Biochemist: The target is a transcriptional regulator from Hyphomicrobiales, or possibly one domain of it, with this sequence: MLYIGPMAKRHDTGLSLALKAMGTAEKLATELRITPQAVSQWEKVPLTRVFDVERATGISRHQLRPDFFGERPEAMA

The starting design is an antibody Fv, numbered sequentially along each chain: VH: EVQLVESGGGLVQPGGSLRLSCAASGFTDKDYILHWVRQAPGKGLEWVGLIIMGSGAIIYDPKFQDRATISADNSKNTAYLQMNSLRAEDTAVYYCARQVSLALKYWGQGTLVTVSS VL: DIQMTQSPSSLSASVGDRVTITCRASRDIYEFLNWYQQKPGKAPKVLIYYADRLQEGVPSRFSGSGSGTDYTLTISSLQPEDFATYYCLQDYGEPLTFGQGTKVEIK

Predicted structure:
């Protein structure tokens, strides 16, 4: 059965980058060793999963959850 | 060997404050997730919140957000839980726990806070 | 918040018995369910994570199962050292929430 609804989505930039890096939600789920259904229900990368997703995808924690990590500071000297 | 050691518990009067510490050692990661979990005597476990060591990002259970402050000193690899406006129901053993992947894998021994008139 | 309802609250069993403890979540938690053992005066210890994965060093008599809202911890042959309180924890949603615990007493 195919869901056909409006393409308005509560997308999150960080989650979208993670999914794009893996190609599919299934591949991300495999790399994280969780189910694709769990990944497909995420609205954002969960904060408790952010380091695992960073390791799996190479997408930084600052891109995955800028609401908690902020954008990477340019001058951290 | 990974170790977490809580300290700073003790006897405090209602309305008082305490700052608990969780000193971590035995690993080289600078960025990791540390949780605070408490347990009232004879009761179950209750999640208080977490901090991302390194960045300082914090999530609280809303029940505690008005009275609890989680913080860290990354140079000492130490997290803190400041509890204010303490009440009798805040009497508990307070644990810190390090999350590894999908589990709270390493736990400290706990520190007891007793709130009593 | 996601509510975790654990049952039974306590049980008594004999050495060698098969023991089953359940947790029901108030919504689907997509197998983000852990089981902890706690002995008196000690910190909790993780037994099972992600519903059915055995933590390293935990005896194989412990197993986890379930999906959706219903999860189970099984001890296939209860041993004297298994006298403890067991907690489930969901870590799918924030705040993280524990079940209320199951005290297992050895007869």
């Amino acid at each position: 059965m195919l869901y056909i609804g409006p393409m308005a989505k509560r997308h999150d930039t960080g989650l979208s980058l993670a999914l794009k890096a893996m190609g599919t939600a299934e591949k991300l789920a495999t790399e994280l060793r969780i189910t694709p259904q769990a990944v497909s229900q995420w609205e954002k990368v969960p904060l408790t999963r952010v380091f695992d997703v960073e390791r799996a995808t190479g997408i930084s924690r600052h891109q995955l959850r800028p609401d908690f990590f902020g954008e990477r500071p340019e001058a951290m000297a | 060997e990974v170790q977490l050691v809580e300290s700073g518990g003790g006897l405090v009067q209602p309305g008082g404050s305490l700052r608990l510490s969780c000193a971590a050692s035995g690993f080289t990661d600078k960025d990791y997730i540390l949780h605070w979990v408490r347990q009232a005597p004879g009761k179950g476990l209750e999640w208080v919140g977490l901090i991302i060591m390194g960045s300082g990002a914090i999530i609280y259970d809303p029940k505690f957000q008005d009275r609890a402050t989680i913080s860290a000193d990354n140079s000492k690899n130490t997290a803190y839980l400041q509890m204010n406006s303490l009440r009798a129901e805040d009497t508990a053993v307070y644990y810190c726990a390090r999350q590894v992947s999908l589990a709270l894998k390493y736990w400290g021994q706990g520190t007891l806070v007793t709130v009593s008139s | 918040d996601i509510q975790m309802t654990q049952s039974p609250s306590s049980l008594s069993a004999s050495v060698g018995d098969r023991v089953t403890i359940t947790c029901r979540a108030s919504r689907d938690i997509y197998e983000f369910l852990n089981w902890y053992q706690q002995k008196p005066g000690k910190a909790p210890k993780v037994l099972i994570y992600y519903a059915d994965r055995l933590q390293e060093g935990v005896p194989s008599r412990f197993s986890g199962s379930g999906s959706g809202t219903d999860y189970t911890l099984t001890i296939s042959s209860l041993q004297p050292e298994d006298f403890a309180t067991y907690y489930c924890l969901q870590d799918y949603g924030e705040p993280l929430t524990f079940g209320q615990g199951t005290k297992v007493e050895i007869k």

How does it sit on the target?

Structural biologist: All the structures and binding effects we discuss are computed, not measured. VH covers a largely hydrophobic surface, with its I33, I52, S55, A57 and I59 spread over the target's L47, T48, F51, F68 and F69. VL lays its aromatic Y30, F32 and Y50 along the loop and helix running from target I34 to Q41. The chains meet at target R49, which touches VH L102 and VL F32 and forms a salt bridge with VL D91.

Biochemist: The first trial is VH H35S + VL D91W. Would you class it as affinity-enhancing, affinity-reducing or neutral?

Structural biologist: Affinity-reducing, by prediction, so the starting design remains our baseline. VH H35 has no stable contact with the target, but VL D91, in CDR-L3, holds target R49 through both the salt bridge and a backbone hydrogen bond. The variant has no reliable binding pose. Replacing the arginine's negative partner with a bulky, neutral tryptophan is a plausible cause, though the two substitutions cannot be judged separately.

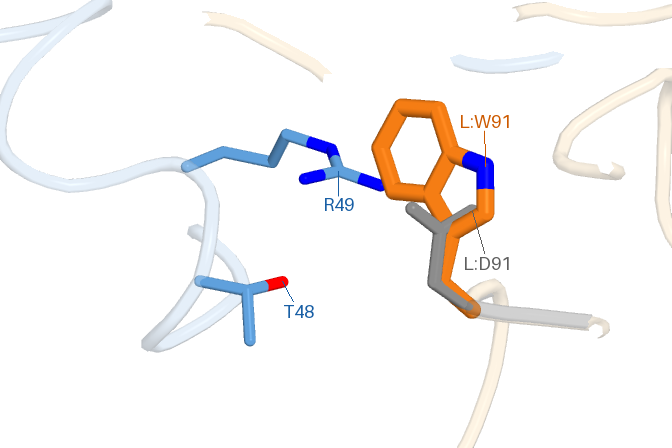
VL D91W is shown near target T48 and R49, with the variant laid onto the earlier design's pose, the old side chain gray, the new one orange and target residues blue. Only one of the repeated predictions is pictured each time, with dashes for its possible hydrogen bonds; the text counts only contacts that most of the models share.

Biochemist: What is your verdict on VH I52V: a help, a hindrance or neither?

Structural biologist: A predicted hindrance, and it is not kept. VH I52, in CDR-H2, nestles against target L47, F51 and F69. Valine keeps the branched shape but is a carbon shorter, so it may fill this hydrophobic patch less well. That is an inference, since the variant cannot be placed with confidence.

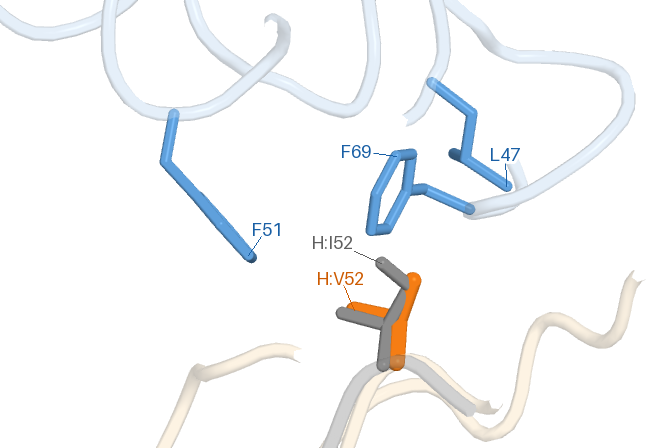
VH I52V is shown with target L47, F51 and F69.

Biochemist: Does VL D52K strengthen the hold on the target?

Structural biologist: No, computed binding stays roughly where it is, and so does the baseline. Neither aspartate nor lysine at this CDR-L2 position makes a lasting contact with the target, which probably explains why even a charge reversal matters so little.

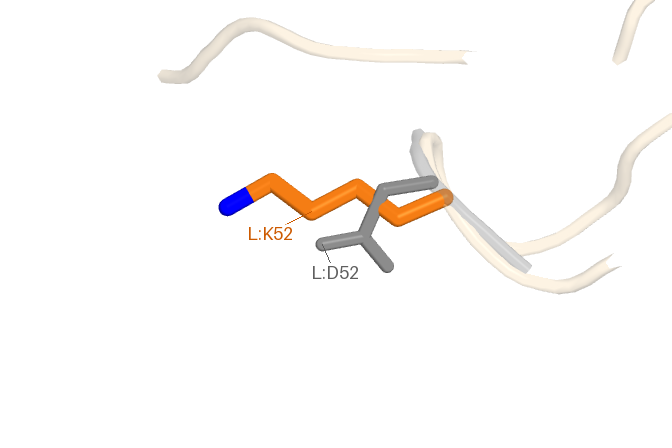
VL D52K is shown, with no target residue near enough to draw.

Biochemist: For VH Q99G, which way does binding move, if at all?

Structural biologist: Downward in the prediction, so glutamine stays. VH Q99, in CDR-H3, hydrogen-bonds to the backbone of target T48, in a loop. Glycine has no side chain to offer such a bond and may also loosen CDR-H3, although the variant's pose is too uncertain to show either effect.

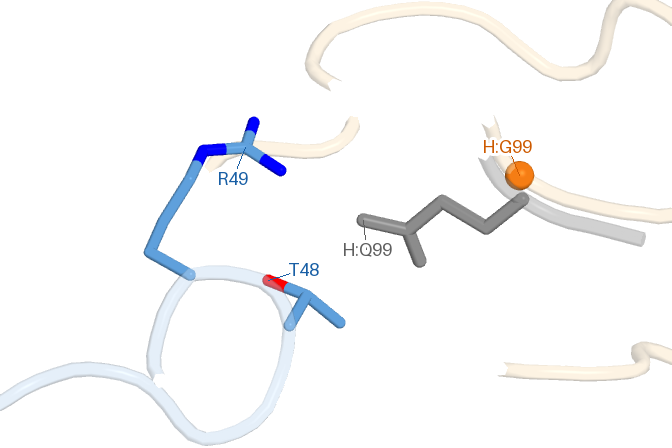
VH Q99G is shown beside target T48 and R49.

Biochemist: Does VH Y32M reduce the hold?

Structural biologist: Yes, the modelled hold is reduced, and the baseline stands. VH Y32, in CDR-H1, only grazes target F51, and the methionine variant has no dependable pose, so the contacts don't explain the loss. The ring might help support its own loop.

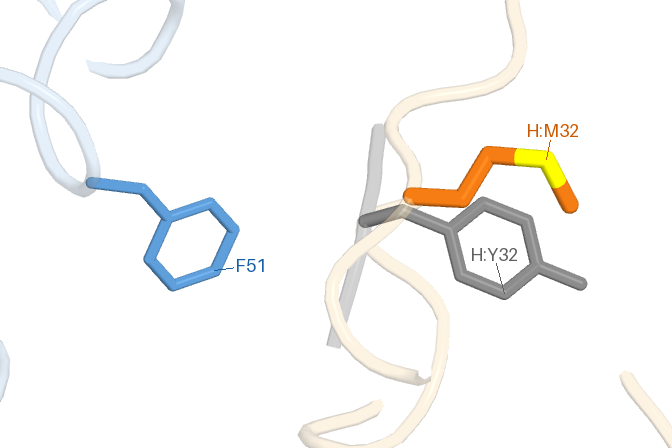
VH Y32M is shown with target F51.

Biochemist: How would you classify VH I33F?

Structural biologist: As reducing predicted affinity, so it is set aside. VH I33, also in CDR-H1, rests against target T48 and F51. Phenylalanine is hydrophobic too, yet no convincing complex emerges with it. I suspect the site needs isoleucine's compact shape as well as its nonpolar character.

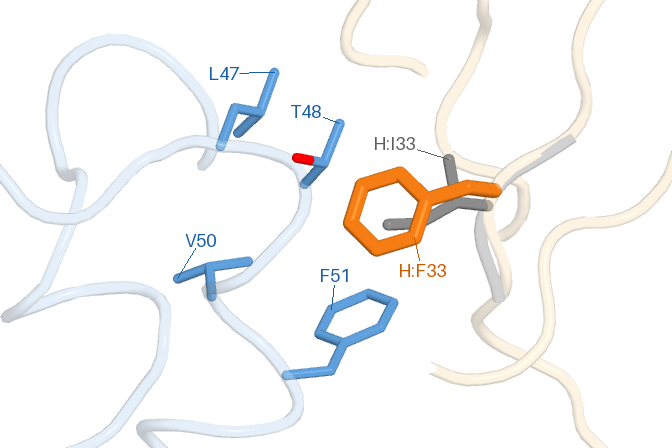
VH I33F is shown with target L47, T48, V50 and F51.

Biochemist: Is VH D31T + VL Y92N a help, a hindrance or neither?

Structural biologist: A large help to predicted binding, and the pair enters the baseline. In CDR-H1, VH D31 lies against target F51 and R61 and forms a salt bridge with the arginine. Threonine keeps that packing and makes a hydrogen bond to R61 instead. In CDR-L3, VL Y92 only brushes target Q41, whereas asparagine hydrogen-bonds to it. A short amide suits a glutamine partner, since each can donate and accept hydrogen bonds. Either substitution, or both, could account for the gain.

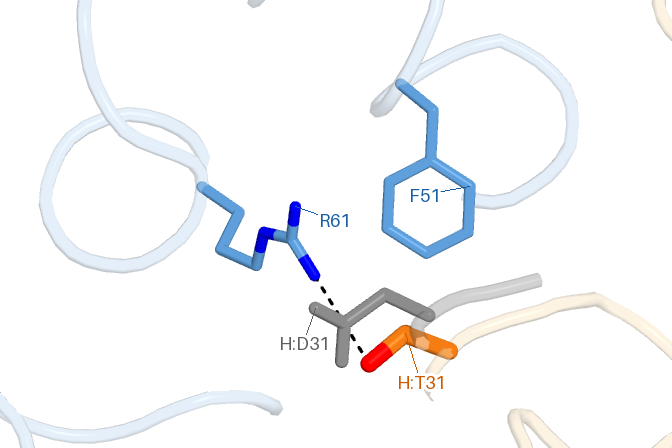
VH D31T is shown with target F51 and R61.

Biochemist: On that baseline, does VH I33E strengthen binding?

Structural biologist: No, binding is predicted to get much weaker, and isoleucine stays. Its packing against target T48 and F51 gives way to a complex with no trustworthy pose. Glutamate would bring a charge against a largely nonpolar surface, probably shedding water with little in return.

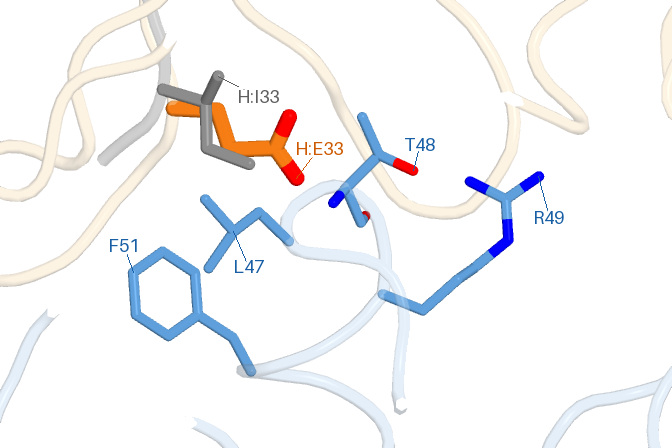
VH I33E is shown with target L47, T48, R49 and F51.

Biochemist: What is the direction of any change with VH L102G?

Structural biologist: Downward: computed binding deteriorates, and leucine is retained. In the current baseline, this CDR-H3 residue leans on target I34 and R49, while glycine makes only glancing contact with R49. An arginine's long hydrocarbon stem offers a packing surface, and the likely cost is leaving that stem and the isoleucine less covered.

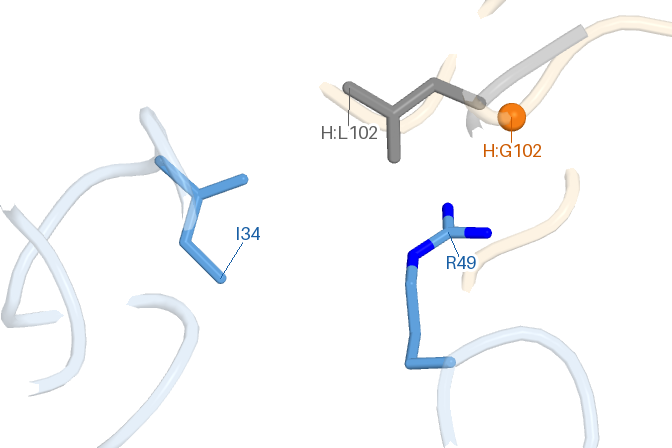
VH L102G is shown with target I34 and R49.

Biochemist: Does VH L50V + VH A57Y loosen the hold?

Structural biologist: Yes, the predicted hold is greatly reduced, so neither is carried forward. Both sit in CDR-H2, where VH L50 just reaches target T48 and VH A57 sits against target F68. The variant cannot be placed reliably. Tyrosine may crowd a space suited to alanine, or valine may undermine the loop's support, but this trial cannot tell us which.

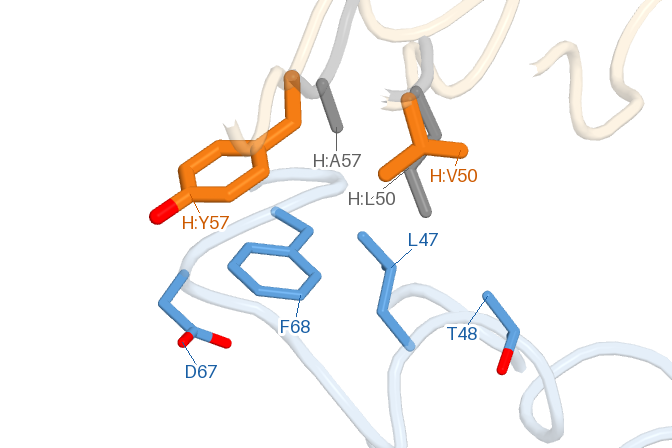
VH L50V + VH A57Y is shown with target L47, T48, D67 and F68.

Biochemist: Is VH I52L affinity-enhancing, affinity-reducing or neutral?

Structural biologist: Strongly affinity-enhancing in the prediction, and it joins the baseline. Leucine meets the same target residues as isoleucine: L47, F51 and F69. Elsewhere, VH A57 gains packing against target F69 and VL Y50 against target T35, while VH T31 loses its hydrogen bond to target R61. Leucine has isoleucine's volume but branches farther from the backbone, which may let the whole interface settle better. That would fit the loss with valine, which is smaller and still branches close to the backbone.

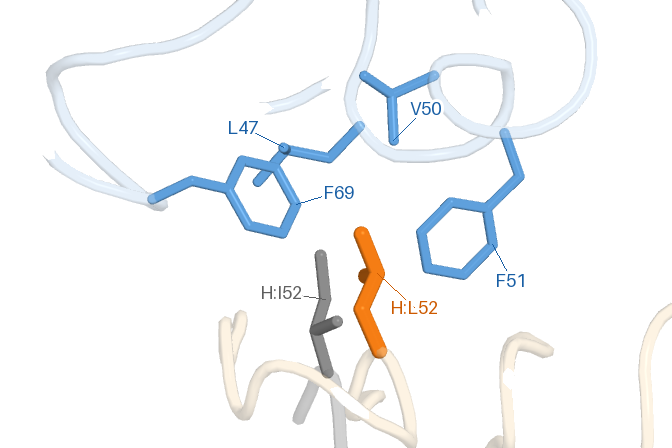
VH I52L is shown with target L47, V50, F51 and F69.

Biochemist: What is your verdict on VH I33M + VL L96F?

Structural biologist: A major hindrance to modelled binding, so the baseline is unchanged. VH I33 fits against target T48 and F51, and VL L96, in CDR-L3, lightly touches that same T48. With a longer, flexible methionine and a bulkier phenylalanine, no clear pose emerges. They may disturb the fit around the threonine, but neither can be blamed alone.

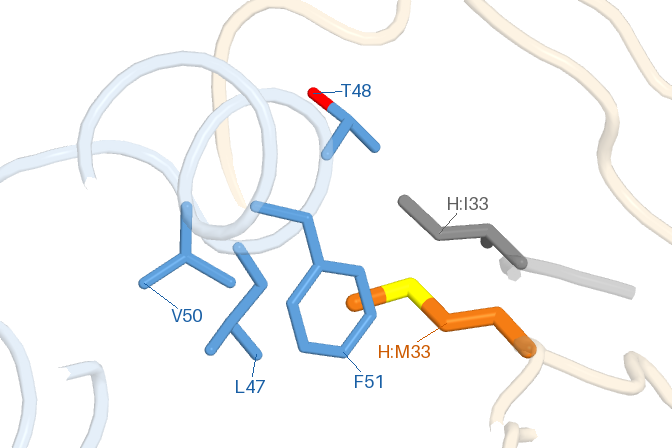
VH I33M is shown with target L47, T48, V50 and F51.

Biochemist: Does VL Y49F make the hold firmer?

Structural biologist: No, expected binding is about the same, and the baseline keeps tyrosine. This framework residue scarcely reaches target R33, and phenylalanine has no persistent target contact. The hydroxyl appears to contribute little at this edge of the interface.

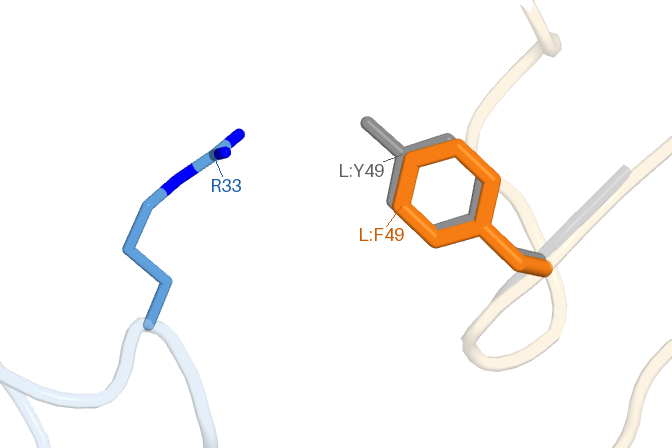
VL Y49F is shown beside target R33.

Biochemist: Which way, if any, does binding go with VL Y50G?

Structural biologist: Sharply downward, as computed, so it is not adopted. VL Y50, in CDR-L2, lies across target I34 and T35 and hydrogen-bonds to the T35 backbone. Glycine maintains none of this. Tyrosine probably suits this target loop because it offers a broad packing surface and a polar group together.

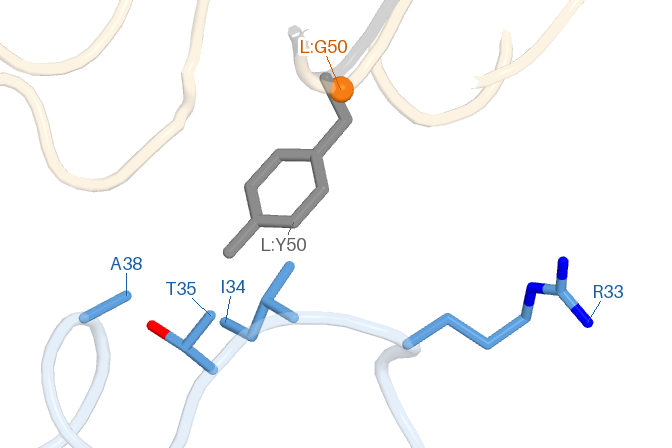
VL Y50G is shown with target R33, I34, T35 and A38.

Biochemist: Does VH I33M + VH K105A reduce the hold?

Structural biologist: Yes, the predicted hold is far weaker, and both are left out. VH K105, in CDR-H3, has no consistent target contact, whereas VH I33 packs against target T48 and F51. The variant's pose is unresolved. Losing isoleucine is the natural suspect given the other trials there, but methionine is never tried alone, and the lysine could matter indirectly.

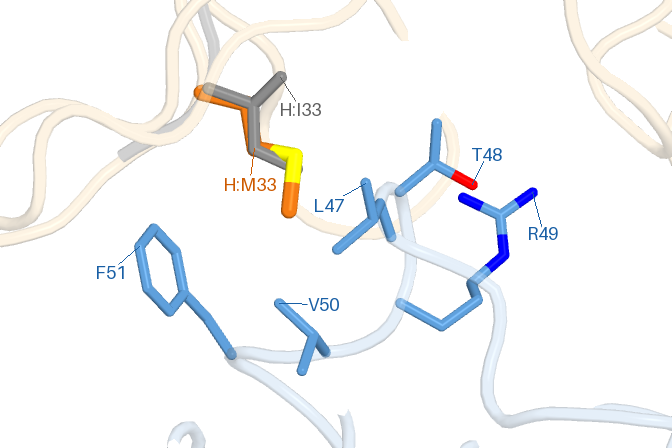
VH I33M is shown with target L47, T48, R49, V50 and F51.

Biochemist: Which design comes out best overall?

Structural biologist: The one carrying VH D31T + VH I52L + VL Y92N. It is predicted to bind far better than the start, and its interface is modelled with confidence. Its sequence is: VH: EVQLVESGGGLVQPGGSLRLSCAASGFTDKTYILHWVRQAPGKGLEWVGLILMGSGAIIYDPKFQDRATISADNSKNTAYLQMNSLRAEDTAVYYCARQVSLALKYWGQGTLVTVSS VL: DIQMTQSPSSLSASVGDRVTITCRASRDIYEFLNWYQQKPGKAPKVLIYYADRLQEGVPSRFSGSGSGTDYTLTISSLQPEDFATYYCLQDNGEPLTFGQGTKVEIK

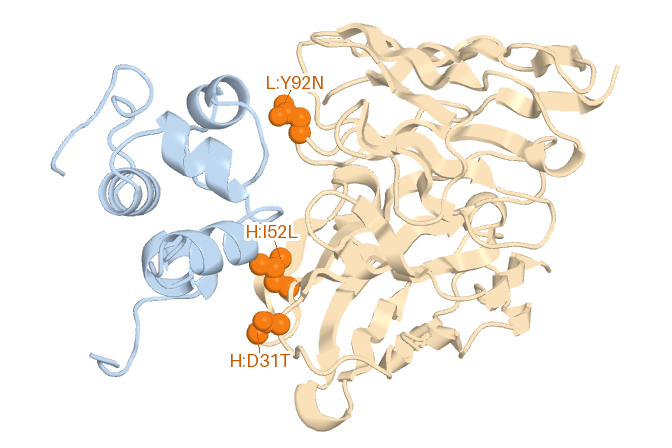
The whole final complex is shown with the target pale blue, the binder pale orange and the side chains that differ from the start as orange spheres.

Biochemist: So what does this target want from a binder?

Structural biologist: The predictions favor closely fitted aliphatic side chains on the surface around target L47, F51 and F69: leucine at VH 52 and isoleucine at VH 33, with the small VH A57 retained against target F68 and F69. They also favor leucine at VH 102 against target I34 and R49, and tyrosine at VL 50 across target I34 and T35.

Around that packing, they favor matched polar partners: VH Q99 for the target's T48 backbone, an acidic VL D91 for target R49, and VL N92 for target Q41, accompanied by VH T31 against target F51. The evidence for those last three comes only from paired substitutions.

They argue against cutting contact residues back to glycine, shrinking VH 52 to valine, putting a ring or a negative charge at VH 33, or swapping VH Y32 for methionine. Extra bulk at VH 57 or VL 96 is suspect, though not isolated, and the peripheral substitutions at VL 49 and VL 52 make little difference. On the hydrophobic surface, side-chain shape appears to matter down to a single carbon or the position of a branch.